# Designing a minibinder for a YCII-related protein

The binder covers a surface where a helix runs beside the edge of a β-sheet, exposing hydrophobic side chains among charged and polar groups. This surface belongs to a YCII-related domain-containing protein from Actinomycetes.

Target sequence: MKYLLLIYNNSAADPDPEARLQGHVTLFKELNEAGTVLSSAALGGAGVQTVRTHGRGGAPAVTDGPFLEAKELLAGYYLVDCETPEEAAAIAARIPCGVGGAVEIRPVNEAVTDAVRGDAPYRI

Starting minibinder, 87 residues: MSRRRRRRRRRRRRRREREDEAFLFRAMDAFNEIVALIRRGNPEEAIRLMRELMREAEGYSPALRRAMQELDEYFQEILERHRRSSQ

Predicted starting complex, target first:
């Protein structure tokens, strides 16, 4: 089962930024040895846009900023392949997102995804 | 130190921290591709790409450079295992 782990930062300063970087590397090495990570990326805070449609035939509206306005900012993701949601939660708990940050876990809808893509593997 | 100066100092620190983290995630994503090259029998390309990442890392904080050194050491371990398995 594939899970998308969405990393939200709070805007608070990180008291130990080197430990946070090291924690990411340590976790990544362990997941890579297990073959668990399919993809990961940092997501930019600059240049975020939201596109809305006004119904059929209407021109789309483009506004700056994320669709959901909250002080927690989507800062990155992992896409992982795990046997159980408990395994995905254990991985998420290890992601060093700091005080006020969080990791949101979303299972990939593999029935819909497989119907569209077939059995092609994810590429990195 | 004035309140305005402290605010600018905090903003620059946060920017550097975000740039470090963004580079690390980009490097980790690239690392997956680099390791795949080794397993597909192209370790020379993997070495070149990893060396390029390490060169780019020189433009970042000492903390990021130390994190990248750990990643490079892991890459070297993977490369060594590949050489031994192809004996």
């Amino acid at each position: 089962m594939k899970y998308l782990l969405l990393i939200y930062n709070n805007s608070a300063a990180d008291p130990d930024p080197e430990a946070r970087l090291q924690g990411h590397v340590t976790l990544f090495k362990e997941l890579n040895e297990a073959g668990t990570v399919l993809s990961s990326a940092a997501l930019g805070g600059a240049g975020v846009q939201t596109v809305r449609t006004h119904g059929r035939g209407g021109a789309p509206a483009v506004t700056d900023g994320p669709f959901l306005e909250a002080k927690e900012l989507l800062a990155g993701y992992y896409l992982v392949d795990c046997e159980t949601p408990e395994e995905a939660a254990a991985i998420a708990a290890r992601i060093p997102c700091g005080v006020g940050g969080a990791v949101e876990i979303r299972p990939v809808n593999e029935a819909v995804t497989d119907a569209v893509r077939g059995d092609a593997p994810y590429r990195i | 130190m004035s309140r305005r100066r402290r605010r600018r100092r905090r903003r620059r620190r946060r920017r550097r921290e975000r740039e470090d983290e963004a580079f690390l995630f980009r490097a980790m994503d690239a690392f997956n591709e680099i390791v795949a090259l080794i397993r597909r029998g192209n370790p020379e390309e993997a070495i070149r790409l990893m060396r390029e990442l390490m060169r780019e890392a020189e433009g970042y904080s000492p903390a990021l450079r130390r994190a990248m050194q750990e990643l490079d050491e892991y890459f070297q371990e993977i490369l060594e295992r590949h050489r031994r398995s192809s004996q």

The binder meets the target with its first and third helices. All structures and outcomes here come from computation, not laboratory measurement. Each round mutates the best design so far, called the baseline, and is compared with it.

## Round 1: D20E + A63E + Y74E

Binder Asp20 rests on target Leu21, and binder Ala63 on target Glu18. Binder Tyr74 lies against target Lys29, Asn32 and Glu33, hydrogen bonding to the last two.

Predicted binding is greatly reduced, and no reliable pose emerges. Placing carboxylates near target Glu18 and Glu33 may cause repulsion, and losing the aromatic ring may add to the cost.

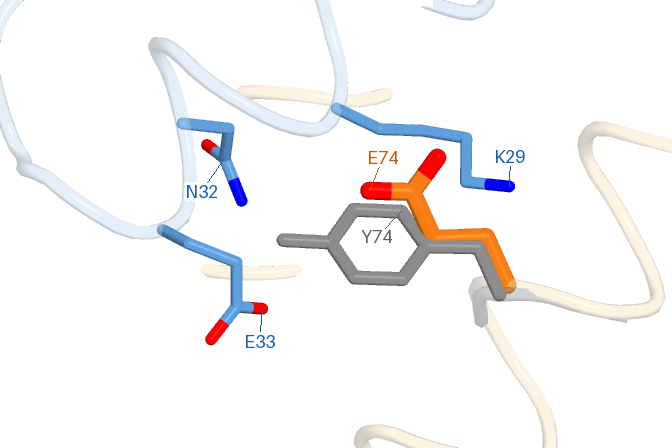
Y74E overlaid on the baseline pose, with the old side chain gray, the new one orange, and target Lys29, Asn32 and Glu33 blue. Each close-up shows one of several predicted models, with close polar atoms joined by dashes; the text counts only contacts that most of the models share.

## Round 2: F25Q + R66H + I78L

Binder Phe25 nestles among target Ile7, His24, Ala41, Ala42 and Tyr78. Binder Arg66 forms a salt bridge with target Glu18, while binder Ile78 grazes target Asn32.

The set is predicted to diminish binding severely, leaving the binder's placement uncertain. A polar amide in the largely hydrophobic pocket is a plausible cause, though the mutations are not tested separately.

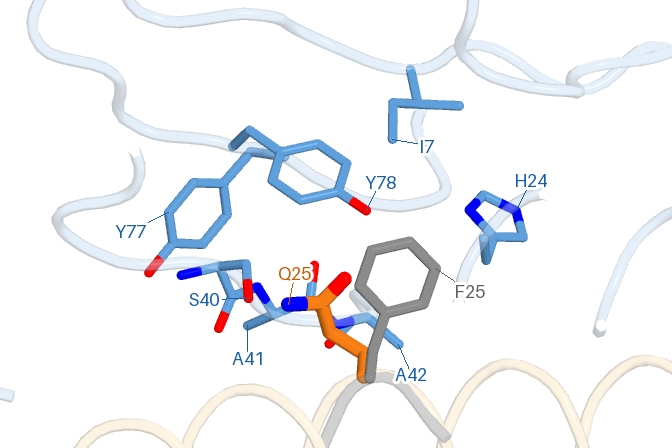
F25Q overlaid on the baseline pose, near target Ile7, His24, Ala41, Ala42 and Tyr78.

## Round 3: N32F + R66H + E70Y

The binder's Asn32, Arg66 and Glu70 meet the target's Phe28, Glu18 and Val25, respectively.

Predicted binding is reduced. Binder Phe32 contacts target Arg123 instead of Phe28, binder His66 trades the salt bridge for a hydrogen bond, and binder Tyr70 spreads over target Gln22, Val25 and Lys29. The lost charge pair or an oversized ring at position 32 may outweigh the added packing.

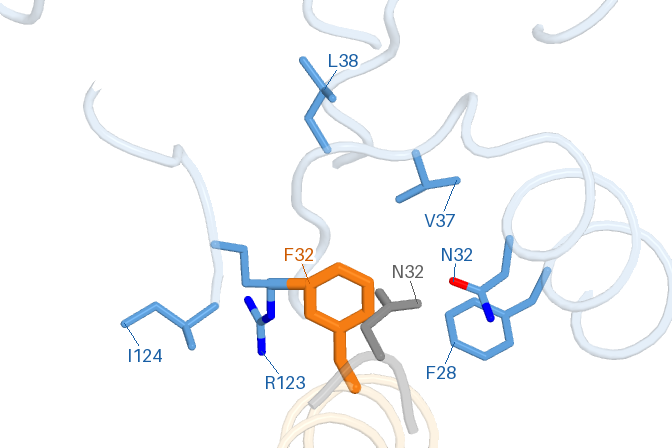
N32F with target Phe28, Val37, Leu38 and Arg123.

## Round 4: E21M + F25M + A36R

Binder Glu21 forms a salt bridge with target Arg20 and a hydrogen bond with target His24. Binder Phe25 occupies the pocket by target Tyr78, and binder Ala36 has no consistent partner.

These mutations are predicted to boost binding, and all enter the baseline. Binder Met21 lies along target Arg20, Leu21 and His24, binder Met25 contacts target Ala41, Ala42 and Tyr78, and binder Arg36 brushes target Leu38. Binder Asp29 gains hydrogen bonds to target Ser39 and the Ser40 backbone. Flexible, nonpolar methionines may let the helix settle against the strand, although no single mutation can be credited.

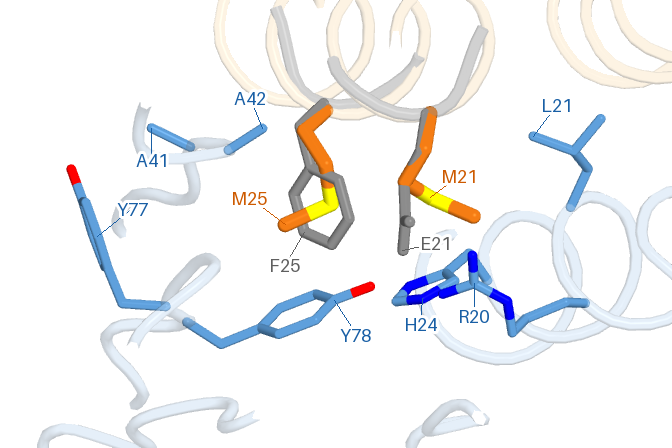
F25M and E21M with target Arg20, Leu21, His24, Ala41, Ala42 and Tyr78.

## Round 5: D29E + L64A + R81L

Binder Asp29 hydrogen bonds to target Ser39 and Ser40, binder Leu64 touches target Leu21, and binder Arg81 pairs with target Glu33.

Predicted binding is sharply reduced, with no dependable model of the complex. Glutamate may be too long to preserve the strand hydrogen bonds, while the other mutations remove nonpolar bulk and a complementary charge.

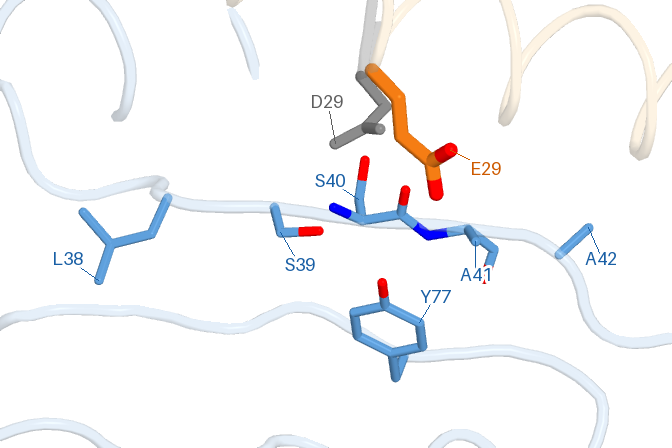
D29E overlaid on the baseline pose, beside target Leu38 through Ala42 and Tyr77.

## Round 6: R14L + D20N + L24A + F31L

Binder Arg14 hydrogen bonds to the backbone of target Ser11. Binder Asp20 and Leu24 share target Leu21, with Leu24 also reaching target Val25, and binder Phe31 meets target Phe28.

The combination is predicted to diminish binding greatly. The binder shifts, and of the mutated residues only Leu31 keeps a steady contact, with target Phe28. Binder Met25 loses target Ala41 and Tyr78. Changing positions 20 and 24 probably loosens the hold on the target helix.

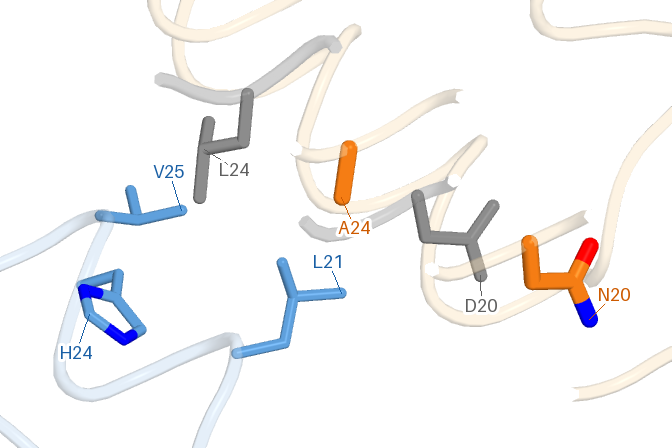
L24A and D20N with target Leu21, His24 and Val25.

## Round 7: A22Q + L24M + R66F

Binder Ala22 just reaches target Ala42, binder Leu24 covers target Leu21 and Val25, and binder Arg66 pairs with target Glu18.

Predicted binding is heavily reduced, and the binder finds no convincing position. Phenylalanine cannot keep the salt bridge, and glutamine may crowd the strand, but the cause remains unresolved.

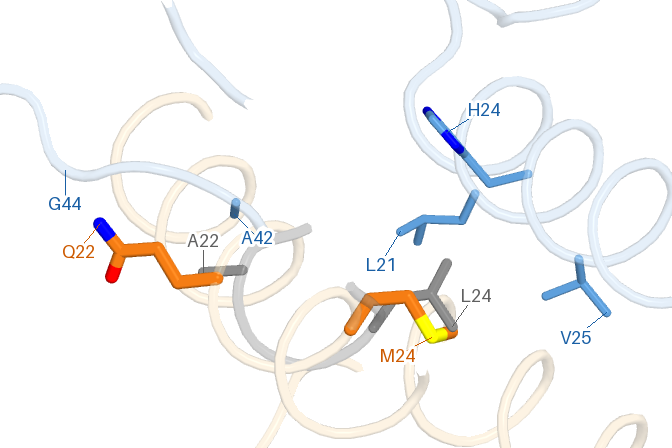
L24M and A22Q overlaid on the baseline pose, near target Leu21, Val25 and Ala42.

## Round 8: D20L

Binder Asp20 sits against target Leu21.

This mutation alone is predicted to diminish binding greatly. Binder Leu20 contacts target Pro17 in a shifted pose, and binder Met21 loses target Leu21 and His24. The new hydrophobic side chain may favor a competing alignment, so a nonpolar neighbor does not always call for a nonpolar partner.

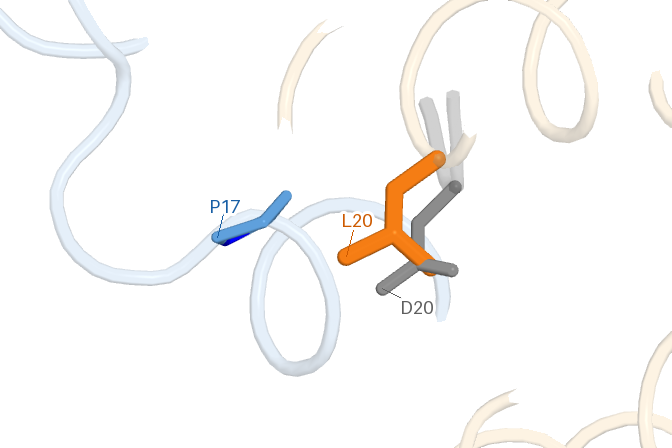
D20L beside target Pro17, with the baseline binder overlaid on the variant's pose.

## Round 9: N32I

Binder Asn32 touches target Phe28 and hydrogen bonds to the target's own Asn32.

Predicted binding is improved, and N32I joins the baseline. Isoleucine gives up the hydrogen bond but contacts target Phe28, Val37, Leu38 and Ser39, while the backbone of binder Met25 gains a hydrogen bond to target Ser40. A compact aliphatic group seems to fit between helix and strand better than the amide, or the larger phenylalanine of round 3.

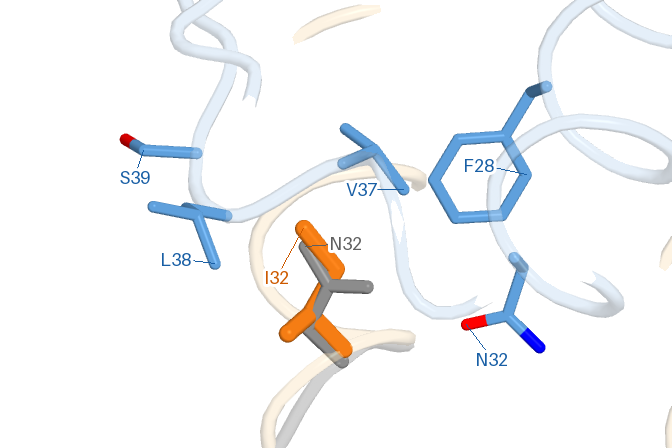
N32I with target Phe28, Asn32, Val37, Leu38 and Ser39.

## Round 10: M25Q + M28F + L64S + L71Y

Binder Met25 contacts target Ala41, Ala42 and Tyr78, and binder Met28 meets target His24, Phe28 and Tyr78. Binder Leu64 skims target Leu21, while binder Leu71 rests on target Phe28.

Predicted binding is greatly reduced, without a trustworthy pose. Larger aromatics may overcrowd target Phe28, and glutamine again brings polarity to the pocket.

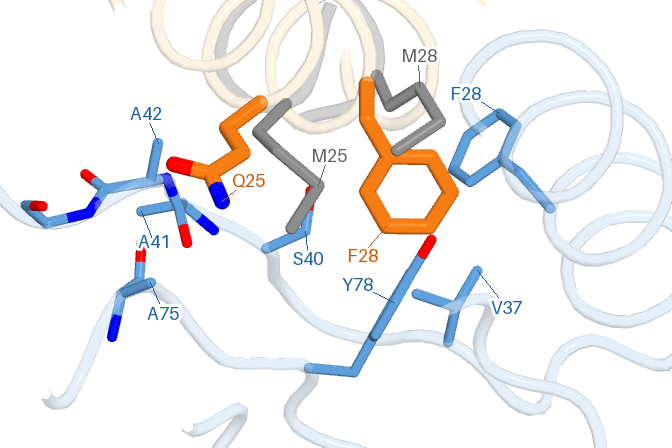
M28F and M25Q overlaid on the baseline pose, near target Phe28, Ala41, Ala42 and Tyr78.

## Round 11: A22S + F31I + A67P + L71F

Binder Phe31 and Leu71 both contact target Phe28. Binder Ala22 lightly touches target Ala42, as binder Ala67 does target Leu21, Gln22 and Val25.

Together the mutations are predicted to diminish binding severely, and no clear arrangement results. Proline, lacking a backbone NH, probably distorts the third helix, though altered packing around target Phe28 could contribute.

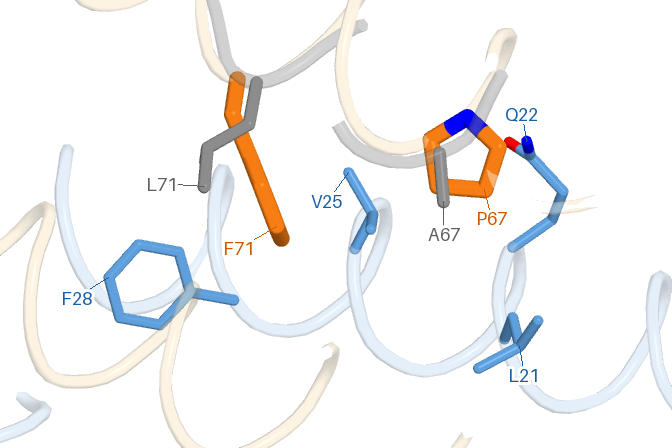
A67P and L71F overlaid on the baseline pose, near target Leu21, Gln22, Val25 and Phe28.

## Round 12: R6F + R13E + A67T

Binder Arg6 and Arg13 make no lasting target contact, and binder Ala67 grazes target Leu21, Gln22 and Val25.

Predicted binding is essentially unchanged, so the baseline stays. Binder Thr67 packs against those residues and hydrogen bonds to target Gln22, while binder Phe6 and Glu13 remain unengaged.

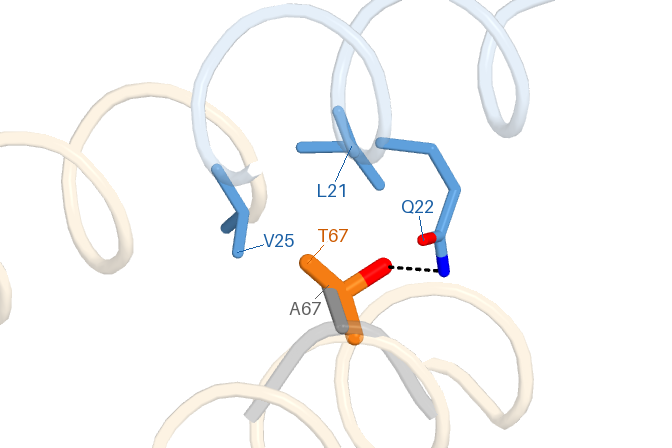
A67T with target Leu21, Gln22 and Val25.

## Round 13: A67T

Binder Ala67, just within reach of target Leu21, Gln22 and Val25, now changes alone.

Again predicted binding is about unchanged, and the mutation is not kept. Threonine contacts target Leu21 and Val25 and hydrogen bonds to Gln22. Its lower helix propensity may offset these gains.

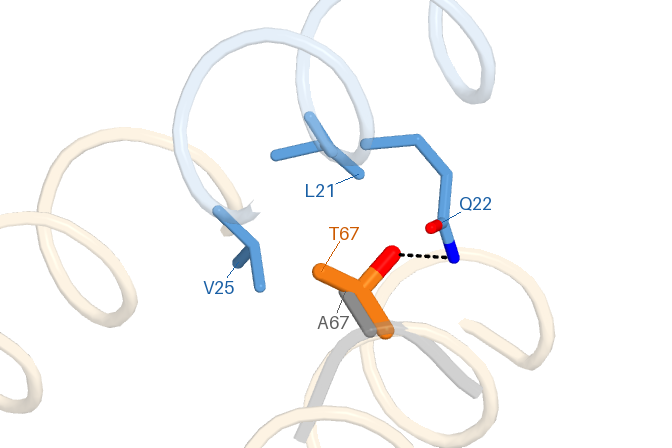
A67T beside target Leu21, Gln22 and Val25.

## Round 14: R14I + E17Q + A30Q + F31Q

Binder Arg14 now only brushes target Ser11 and Ala13. Binder Glu17 meets target Pro17, binder Phe31 meets target Phe28, and binder Ala30 has no steady partner.

The set is predicted to boost binding and becomes the baseline. Binder Ile14 covers target Ala12 and Ala13. Binder Gln17 contacts target Ala13, Asp14 and Pro17, hydrogen bonding to the Asp14 backbone. Binder Gln31 still touches target Phe28, binder Gln30 stays free, and binder Arg39 gains a salt bridge to target Glu33. Uncharged residues may better suit this loop of alanines and aspartate, though individual contributions are unknown.

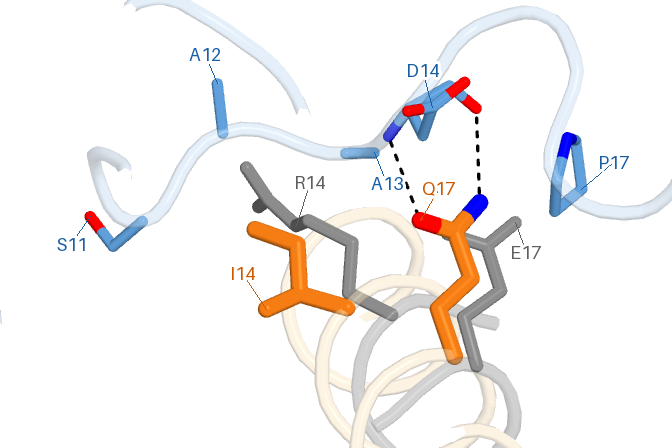
E17Q and R14I with target Ser11 through Asp14 and Pro17.

## Round 15: M21L + M25V + I32N + R36W

Binder Met21 spans target Arg20, Leu21 and His24, and binder Met25 fills the pocket by target Tyr78. Binder Ile32 contacts target Phe28, Val37 and Leu38, the last also grazed by binder Arg36.

Predicted binding is sharply reduced, and the complex cannot be modelled reliably. Shorter, branched side chains may lack methionine's reach, and I32N reverses the favorable change of round 9.

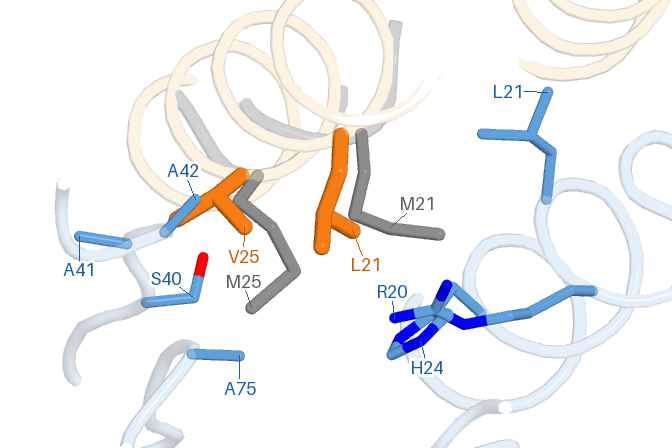
M25V and M21L overlaid on the baseline pose, near target Arg20, Leu21, His24, Ala41 and Ala42.

## Round 16: L64V

Binder Leu64 makes only glancing contact with target Leu21.

With valine, predicted binding is roughly unchanged, and the baseline is retained. The contact remains marginal, suggesting that either aliphatic residue serves here.

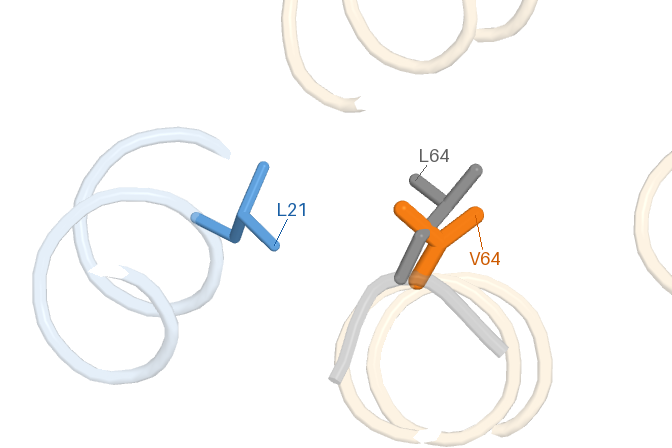
L64V with target Leu21.

## What the target wants from a binder

The best design comes from round 14 and carries R14I + E17Q + E21M + F25M + A30Q + F31Q + N32I + A36R. Its predicted binding is greatly improved over the start, and its interface is modelled with confidence.

Final sequence: MSRRRRRRRRRRRIRRQREDMAFLMRAMDQQIEIVRLIRRGNPEEAIRLMRELMREAEGYSPALRRAMQELDEYFQEILERHRRSSQ

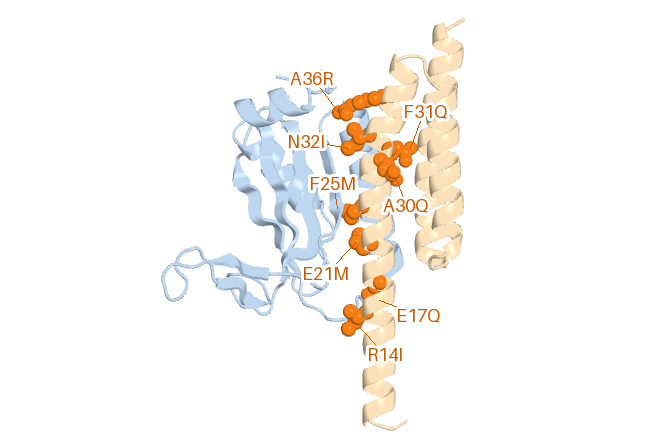
The final complex, with the target pale blue, the binder pale orange, and side chains that differ from the start as orange spheres.

The predictions favor a nonpolar stripe on the binder's first helix, made of flexible Met21, Met25 and Met28 with aliphatic Leu24 and Ile32. It covers target Leu21, His24, Val25, Phe28 and the adjoining sheet. Only Ile32 has its benefit shown in isolation.

Around this stripe, the favored binder keeps Asp20 beside target Leu21 and a short hydrogen-bond acceptor, Asp29, at target Ser39 and Ser40. Its uncharged Ile14 and Gln17 meet the target loop, and its Leu71 adds packing at target Phe28. Binder Tyr74 hydrogen bonds to target Asn32 and Glu33, while binder Arg39, Arg66 and Arg81 complement target Glu18 and Glu33.

The predictions disfavor leucine at binder position 20. Less certainly, because these mutations come in groups, they argue against glutamine or valine at 25, a shortened residue at 24, aromatics at 28, 32 or 71, proline at 67, and added acids or lost arginines opposite the target's glutamates.